A glutamate stood out on this site, at the end of a helix, with an aspartate beside it and a second glutamate on a nearby loop. That acidic patch belonged to our target, a tRNA-specific adenosine deaminase from Bacillota.

Here is the target sequence: MVEKYMKMALLEAKKAYCEDEIPVGCVIVHKNEIIACGYNEKESKNSAIRHAEIVAIEAACGKLGSWRLDDCDLYVTLEPCMMCLGAIIEARIKNVYFGTKNNSEQMYDKIRVKSFVNLIFVNSGSCSKILSDFFVNKRKK

And here is the starting binder, a nanobody: QVQLVESGGALVQPGGSLRLSCAASGFTLSKNRGRWYRQAPGKEREWVAGMGKSGDRISYEDSVKGRFTISRDDARNTVYLQMNSLKPEDTAVYYCNVNKRSKYWGQGTQVTVSS

Structure prediction before any mutation:
Amino acid sequence: MVEKYMKMALLEAKKAYCEDEIPVGCVIVHKNEIIACGYNEKESKNSAIRHAEIVAIEAACGKLGSWRLDDCDLYVTLEPCMMCLGAIIEARIKNVYFGTKNNSEQMYDKIRVKSFVNLIFVNSGSCSKILSDFFVNKRKK
Amino acid sequence: QVQLVESGGALVQPGGSLRLSCAASGFTLSKNRGRWYRQAPGKEREWVAGMGKSGDRISYEDSVKGRFTISRDDARNTVYLQMNSLKPEDTAVYYCNVNKRSKYWGQGTQVTVSS
């Protein structure tokens, strides 16, 4: 189940890749069903905050008709940044699975973020590779 | 009048090949992304392949990677999907999309793979 949902988040990341966005994808799962998907839309929407997680959270809230997502899990290809983690906590999402680590995660420990949300690393070579491919190709072009 | 016209769908045997075309009119394709979707009976439309504006950021859904190839001909203002080693599960109506999310959809082209 976890691998299945991470593969679906990776599918969203592939869409971002094709749109010249940093390839991050996200899915939100409710009662063993994907209810929302999102991928990075910063460049395409000229929006500093439209990360994959924000897009997916807003769609999930719309789908359920509620701001609360406390029966939901979130799967994302890259470890959430501070902004997205804040949004995840505000939405009451308890479990977050991520496919690749964010090198600037040390801030999480300083603000005790893990007392509010479970961050679960799902080591995914495919999530790491799509990111590295994106940045290698960007330097060539 | 912005239009997208998909063509090239047919009935084909498993293992066969087809080339789908998506001809754009009313705008210039060379500065737009190319995307292919498909919708099987009773299922939601699913993304199949995508191509960035410069033609260099190409990605595929896992089940078609290695069998399908997206390409673009700017002189003909057309996006293509070359489909090889077709399987019955590839049976669907195929749609192209060339702008950001959901603005311009064509009528689609039917691909049927059966023995």

Numbering runs sequentially along each chain, without an antibody scheme. Every structure and every effect on binding came from computation, and none was measured.

At the start, the binder's R33 and R35 met target E19, its R57 paired with D20, and framework residues including W47 lay against the helix bearing L11, K14 and K15. Each step mutated the best design so far, the current lead.

## Step 1: S59F

Binder S59, in CDR2, rested against target K14. With S59F, the binder was expected to bind far less tightly. No reliable pose emerged, perhaps because a phenyl ring could not fit so close to the helix.

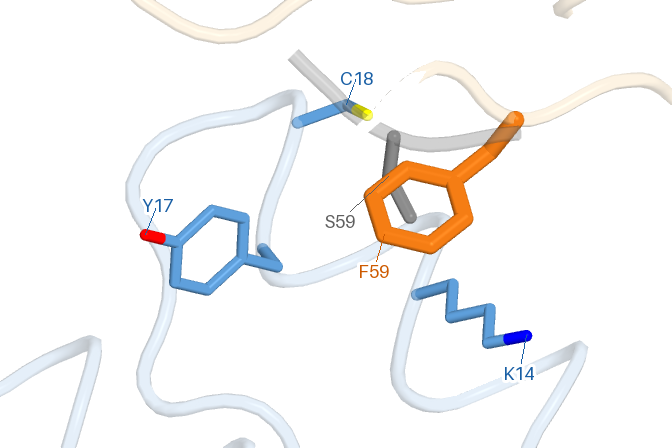
S59F near target K14, Y17 and C18, with the old side chain gray, the new one orange and target residues blue. Only one of the repeated predictions is pictured each time, with dashes for its possible hydrogen bonds; some don't hold up in repeat predictions, and the text doesn't count them.

## Step 2: G52S

G52, also in CDR2, only grazed target C18. In this binder, G52S boosted predicted binding, and it was kept. S52 made a backbone-to-backbone hydrogen bond with C18, and binder R57 gained one to the backbone of target F134. Serine may have steadied a loop that glycine left flexible.

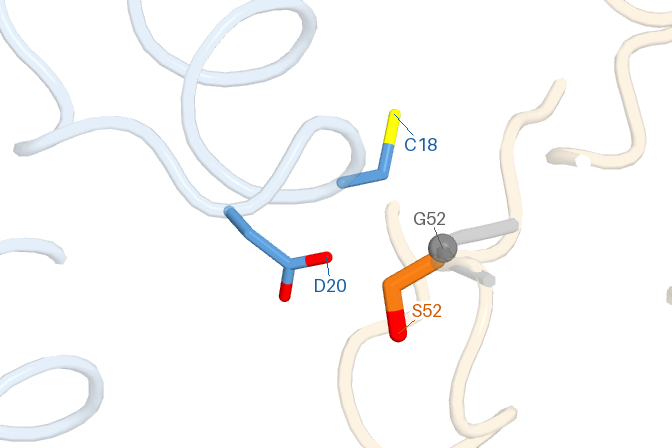
G52S near target C18 and D20.

## Step 3: S59L

In the current lead, S59 both touched target K14 and hydrogen-bonded to its backbone. The computed verdict on S59L was a probable impairment, and a large one. The complex had no dependable pose. Like phenylalanine, leucine adds bulk and removes the hydroxyl, and either could have mattered.

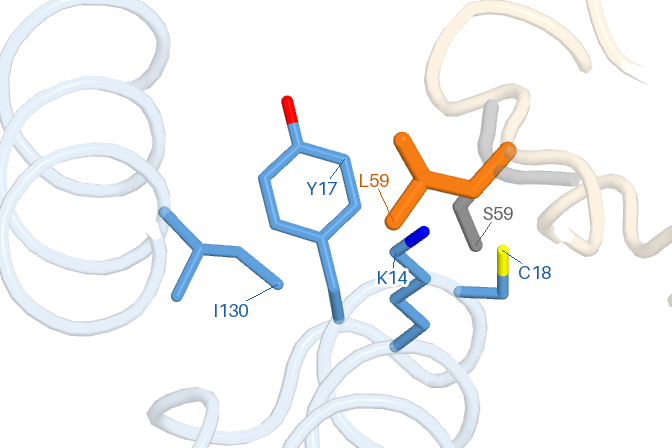
S59L near target K14, Y17 and C18.

## Step 4: R33P

R33, in CDR1, lay against target E19. Predicted affinity following R33P turned out higher, so proline stayed. P33 touched the same glutamate, leaving the gain unexplained by contacts, though proline may have stiffened the loop.

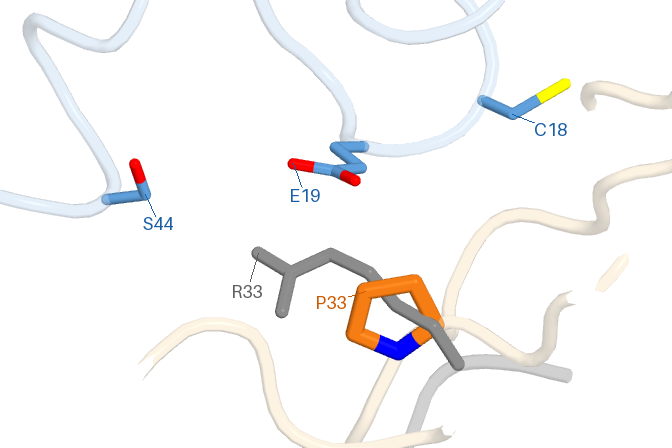
R33P near target C18, E19 and S44.

## Step 5: S52D

Binder S52 held the backbone hydrogen bond to target C18. With S52D, the modelled binder appeared to bind less tightly. Aspartate kept that bond and pressed against C18, but brought a negative charge close to target D20. Repulsion was the likely cost.

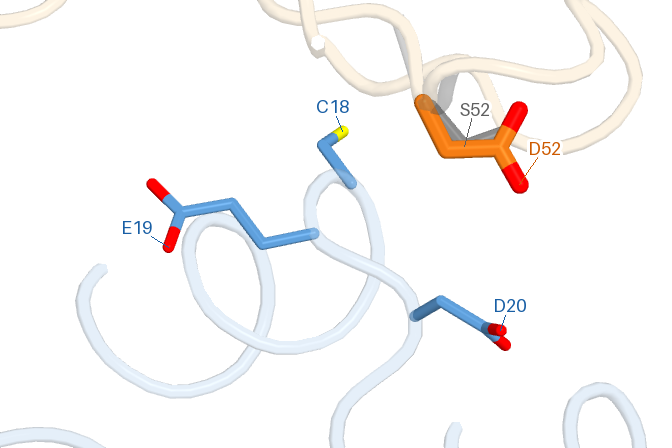
S52D near target C18, E19 and D20.

## Step 6: G50R/I58L

In CDR2, G50 brushed target C18, while I58 brushed Y17 and C18. Incorporating G50R/I58L was predicted to reduce affinity sharply. No convincing pose remained. Arginine may have crowded the space left by glycine, but the two mutations were not separated.

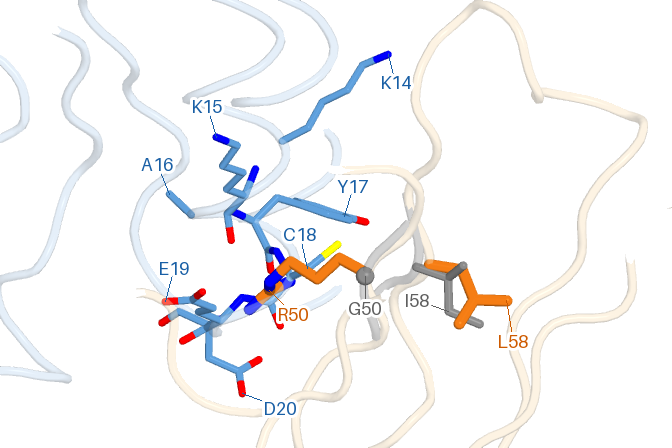
G50R/I58L overlaid on the current lead's pose, near target Y17, C18 and E19.

## Step 7: I58Y/K100R

I58 skimmed target Y17 and C18, and K100, in CDR3, touched Y39 and formed a salt bridge with E41. With I58Y/K100R, the binder was expected to bind less tightly. Y58 remained marginal. R100 traded the E41 salt bridge for one with E19 and hydrogen-bonded to target Y39, S44 and the N40 backbone. This richer network did not explain the loss, and either mutation could have caused it.

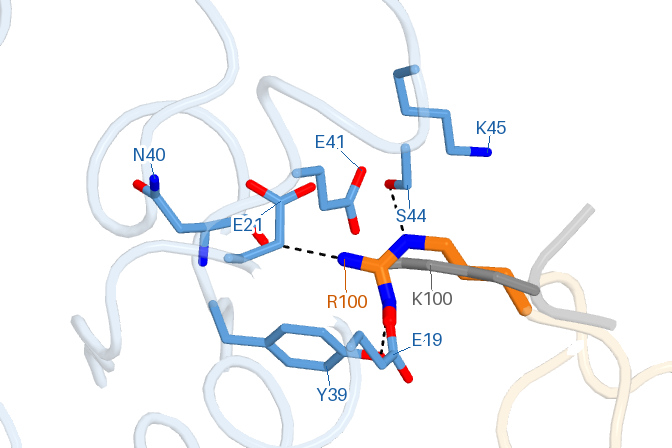
K100R near target E19, Y39, E41 and S44.

## Step 8: I58N

Here I58, with its light touch on target Y17 and C18, changed alone. In this binder, I58N reduced predicted binding. N58 grazed only Y17, although binder S52 now leaned on C18 and D56 paired with target K141. The contacts offered little explanation; isoleucine may have supported the shape of CDR2.

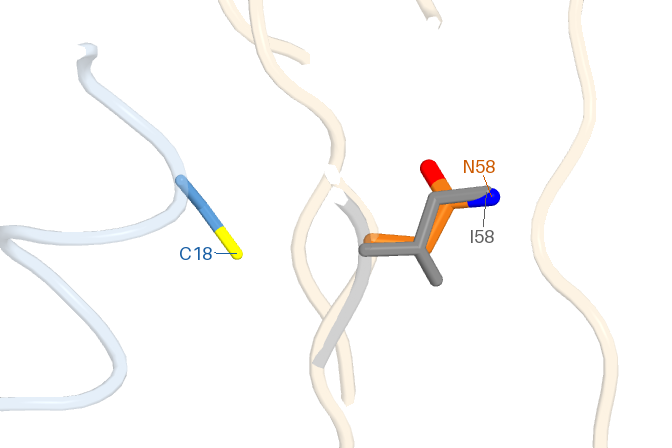
I58N near target C18.

## Step 9: G50D/I58V/S59T

G50 and I58 lay at the edge of target C18, and S59 sat against K14. For G50D/I58V/S59T, the prediction was a probable, severe impairment. No trustworthy pose was found. Threonine keeps a hydroxyl but adds a branch, and aspartate fills the glycine's gap with charge, yet no single mutation could be blamed.

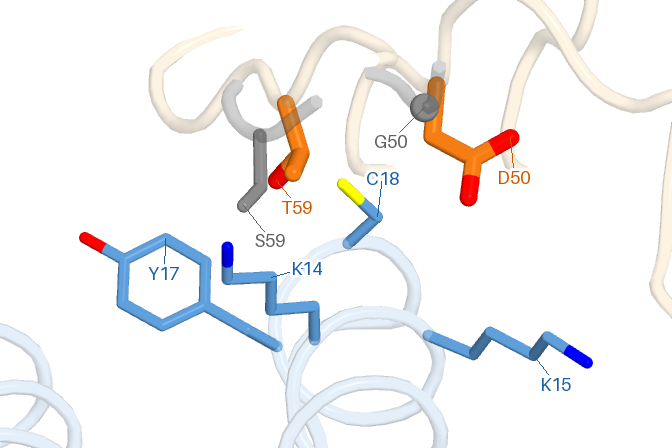
S59T and G50D near target K14, K15, Y17 and C18.

## Step 10: R57W

R57, in CDR2, lay against target Y17 and F134, formed a salt bridge with D20 and hydrogen-bonded to the F134 backbone. Computed affinity following R57W turned out much lower. The pose became uncertain. Tryptophan suits aromatic neighbours, but presumably could not replace arginine's charge and flexible reach.

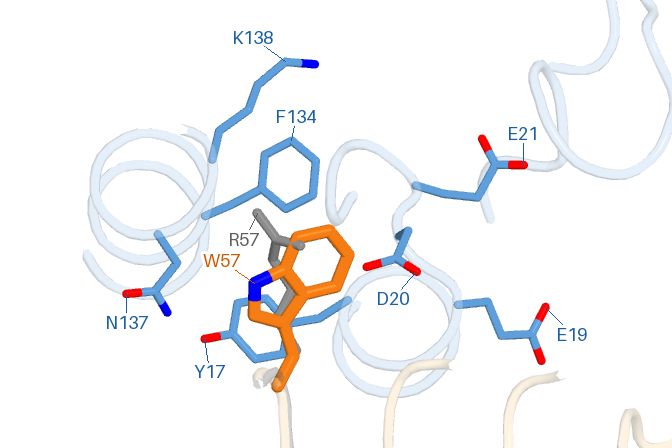
R57W overlaid on the current lead's pose, near target Y17, D20 and F134.

## Step 11: P33I/R57L/S59R

P33 touched target E19, R57 spanned Y17, D20 and F134, and S59 touched K14. With P33I/R57L/S59R, the modelled binder appeared to bind far less tightly. It had no credible pose. Losing the D20 salt bridge and placing a long cation beside K14 were both plausible causes.

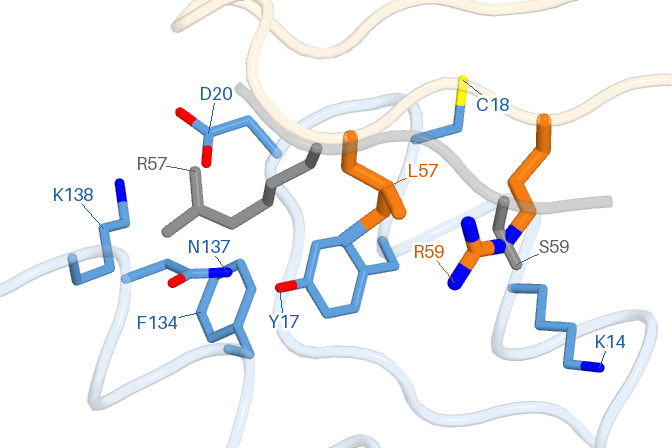
R57L and S59R near target K14, Y17, D20 and F134.

## Step 12: N32S/S54R/N99K

N32, S54 and N99, one in each CDR, had no lasting target contacts. Incorporating N32S/S54R/N99K was predicted to boost affinity, and all three were carried forward. S32 and R54 still made no stable contact, while binder D56 came near target D20. K99, however, formed salt bridges with target E19 and E41 and hydrogen-bonded to Y39. That suggested a good match to the acidic patch, though this step did not isolate it.

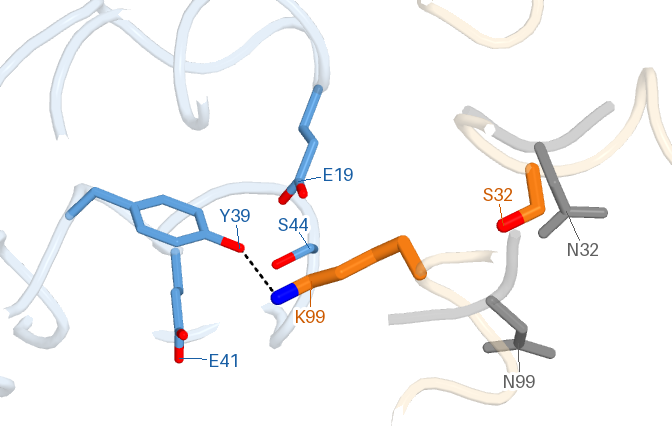
N99K and N32S, with target E19, Y39, E41 and S44.

## Step 13: K31N

K31, in CDR1, had no persistent contact with the target. With K31N, the binder was expected to bind about as tightly, and the current lead stood. Asparagine made none either, consistent with a position outside the interface.

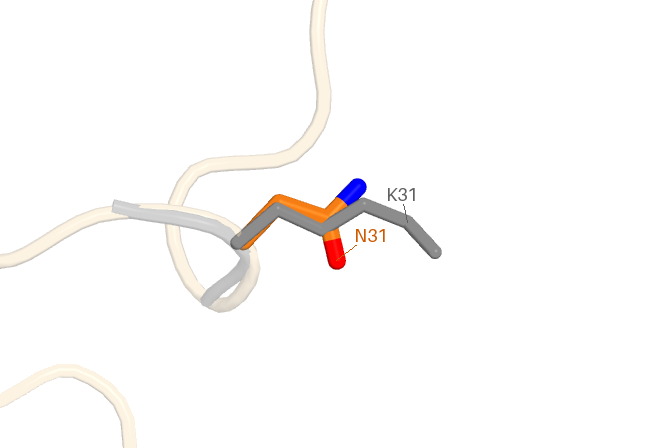
K31N, with no target residue close enough to draw.

## Step 14: R57E/K99V

Binder R57 paired with target D20, and K99 with E19 and E41. In this binder, R57E/K99V greatly reduced predicted binding. No pose could be assigned with confidence. Together the mutations removed two positive charges facing the acidic patch and added a negative one, probably turning attraction into repulsion.

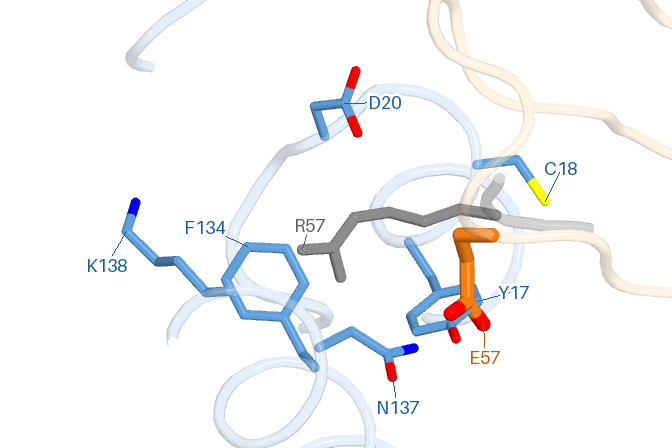
R57E overlaid on the current lead's pose, near target Y17, D20 and F134.

## Step 15: K99H

Now K99, which reached target E19, E41 and Y39, changed alone. K99H was computed to be a probable impairment. Histidine held no lasting contact, just like the original asparagine. Being shorter and mostly neutral, it likely lacked both the reach and the charge that lysine supplied.

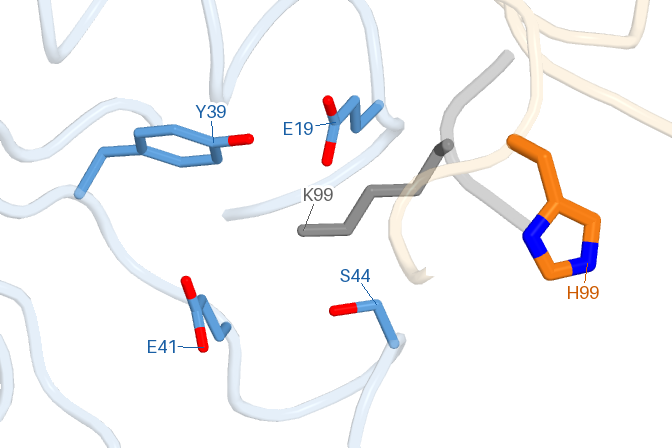
K99H near target E19, Y39 and E41.

## Step 16: G50S/S52P/D56Q

G50 grazed target C18, S52 bonded to its backbone, and D56 paired with K141 while sitting near D20. Predicted affinity following G50S/S52P/D56Q turned out far lower. No reliable pose survived. Proline lacks a backbone NH and could have disrupted the C18 bond, though the other mutations may have contributed.

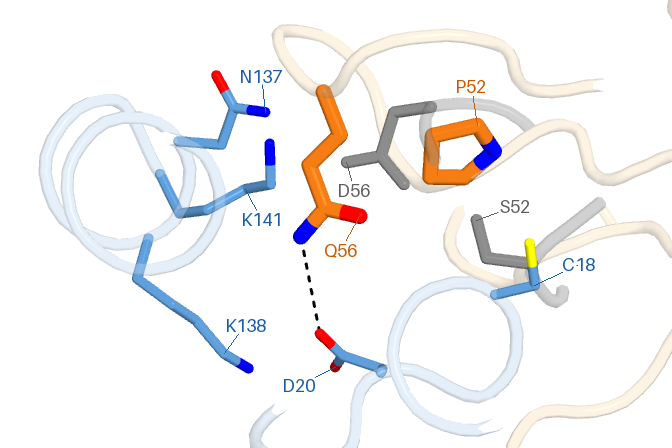
D56Q and S52P near target C18, D20 and K141.

## Step 17: G34L/D56N

G34, in CDR1, had no steady partner on the target, while D56 sat between the attraction of K141 and the repulsion of D20. With G34L/D56N, the modelled binder appeared to bind more tightly, and both mutations were kept. N56 rested against K141 without a salt bridge, L34 stayed off the target, and binder K99 lost its salt bridge to E41. Relieving repulsion may have outweighed those losses, or leucine may have helped from within the nanobody.

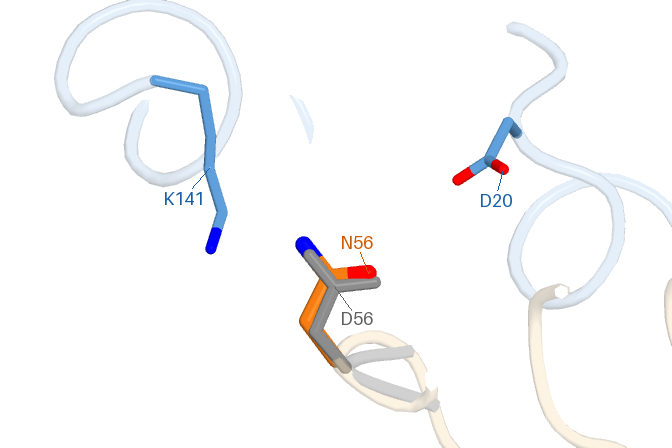
D56N near target D20 and K141.

## What the predictions favored

That last design was the best overall. It carried N32S/R33P/G34L/G52S/S54R/D56N/N99K, had a confidently modelled interface, and was predicted to bind far better than the start.

Its sequence was: QVQLVESGGALVQPGGSLRLSCAASGFTLSKSPLRWYRQAPGKEREWVAGMSKRGNRISYEDSVKGRFTISRDDARNTVYLQMNSLKPEDTAVYYCNVKKRSKYWGQGTQVTVSS

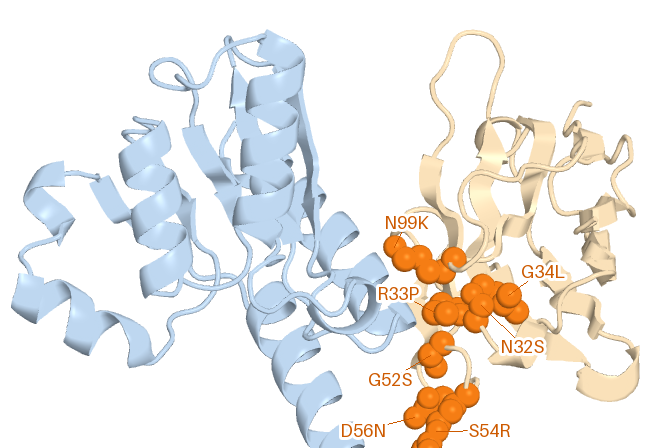
The whole final complex, target pale blue and binder pale orange, with side chains that differ from the start as orange spheres.

The predictions favored long, positive binder side chains facing the acidic patch: R57 for target D20, also lying along Y17 and F134, and K99 for E19 and Y39. Binder R35 paired with E19 too, while W47, Y60, E61 and D62 held the target helix, though none of these was varied.

Around those anchors, the favored binder had proline at 33, serine at 52 and a small serine at 59. Neutral N56 and L34 were favored as a pair. G50 and I58 seemed best left alone, although G50 never changed by itself. The things to avoid were bulk at 59, extra negative charge near target D20, and losing the positive side chains at 57 and 99.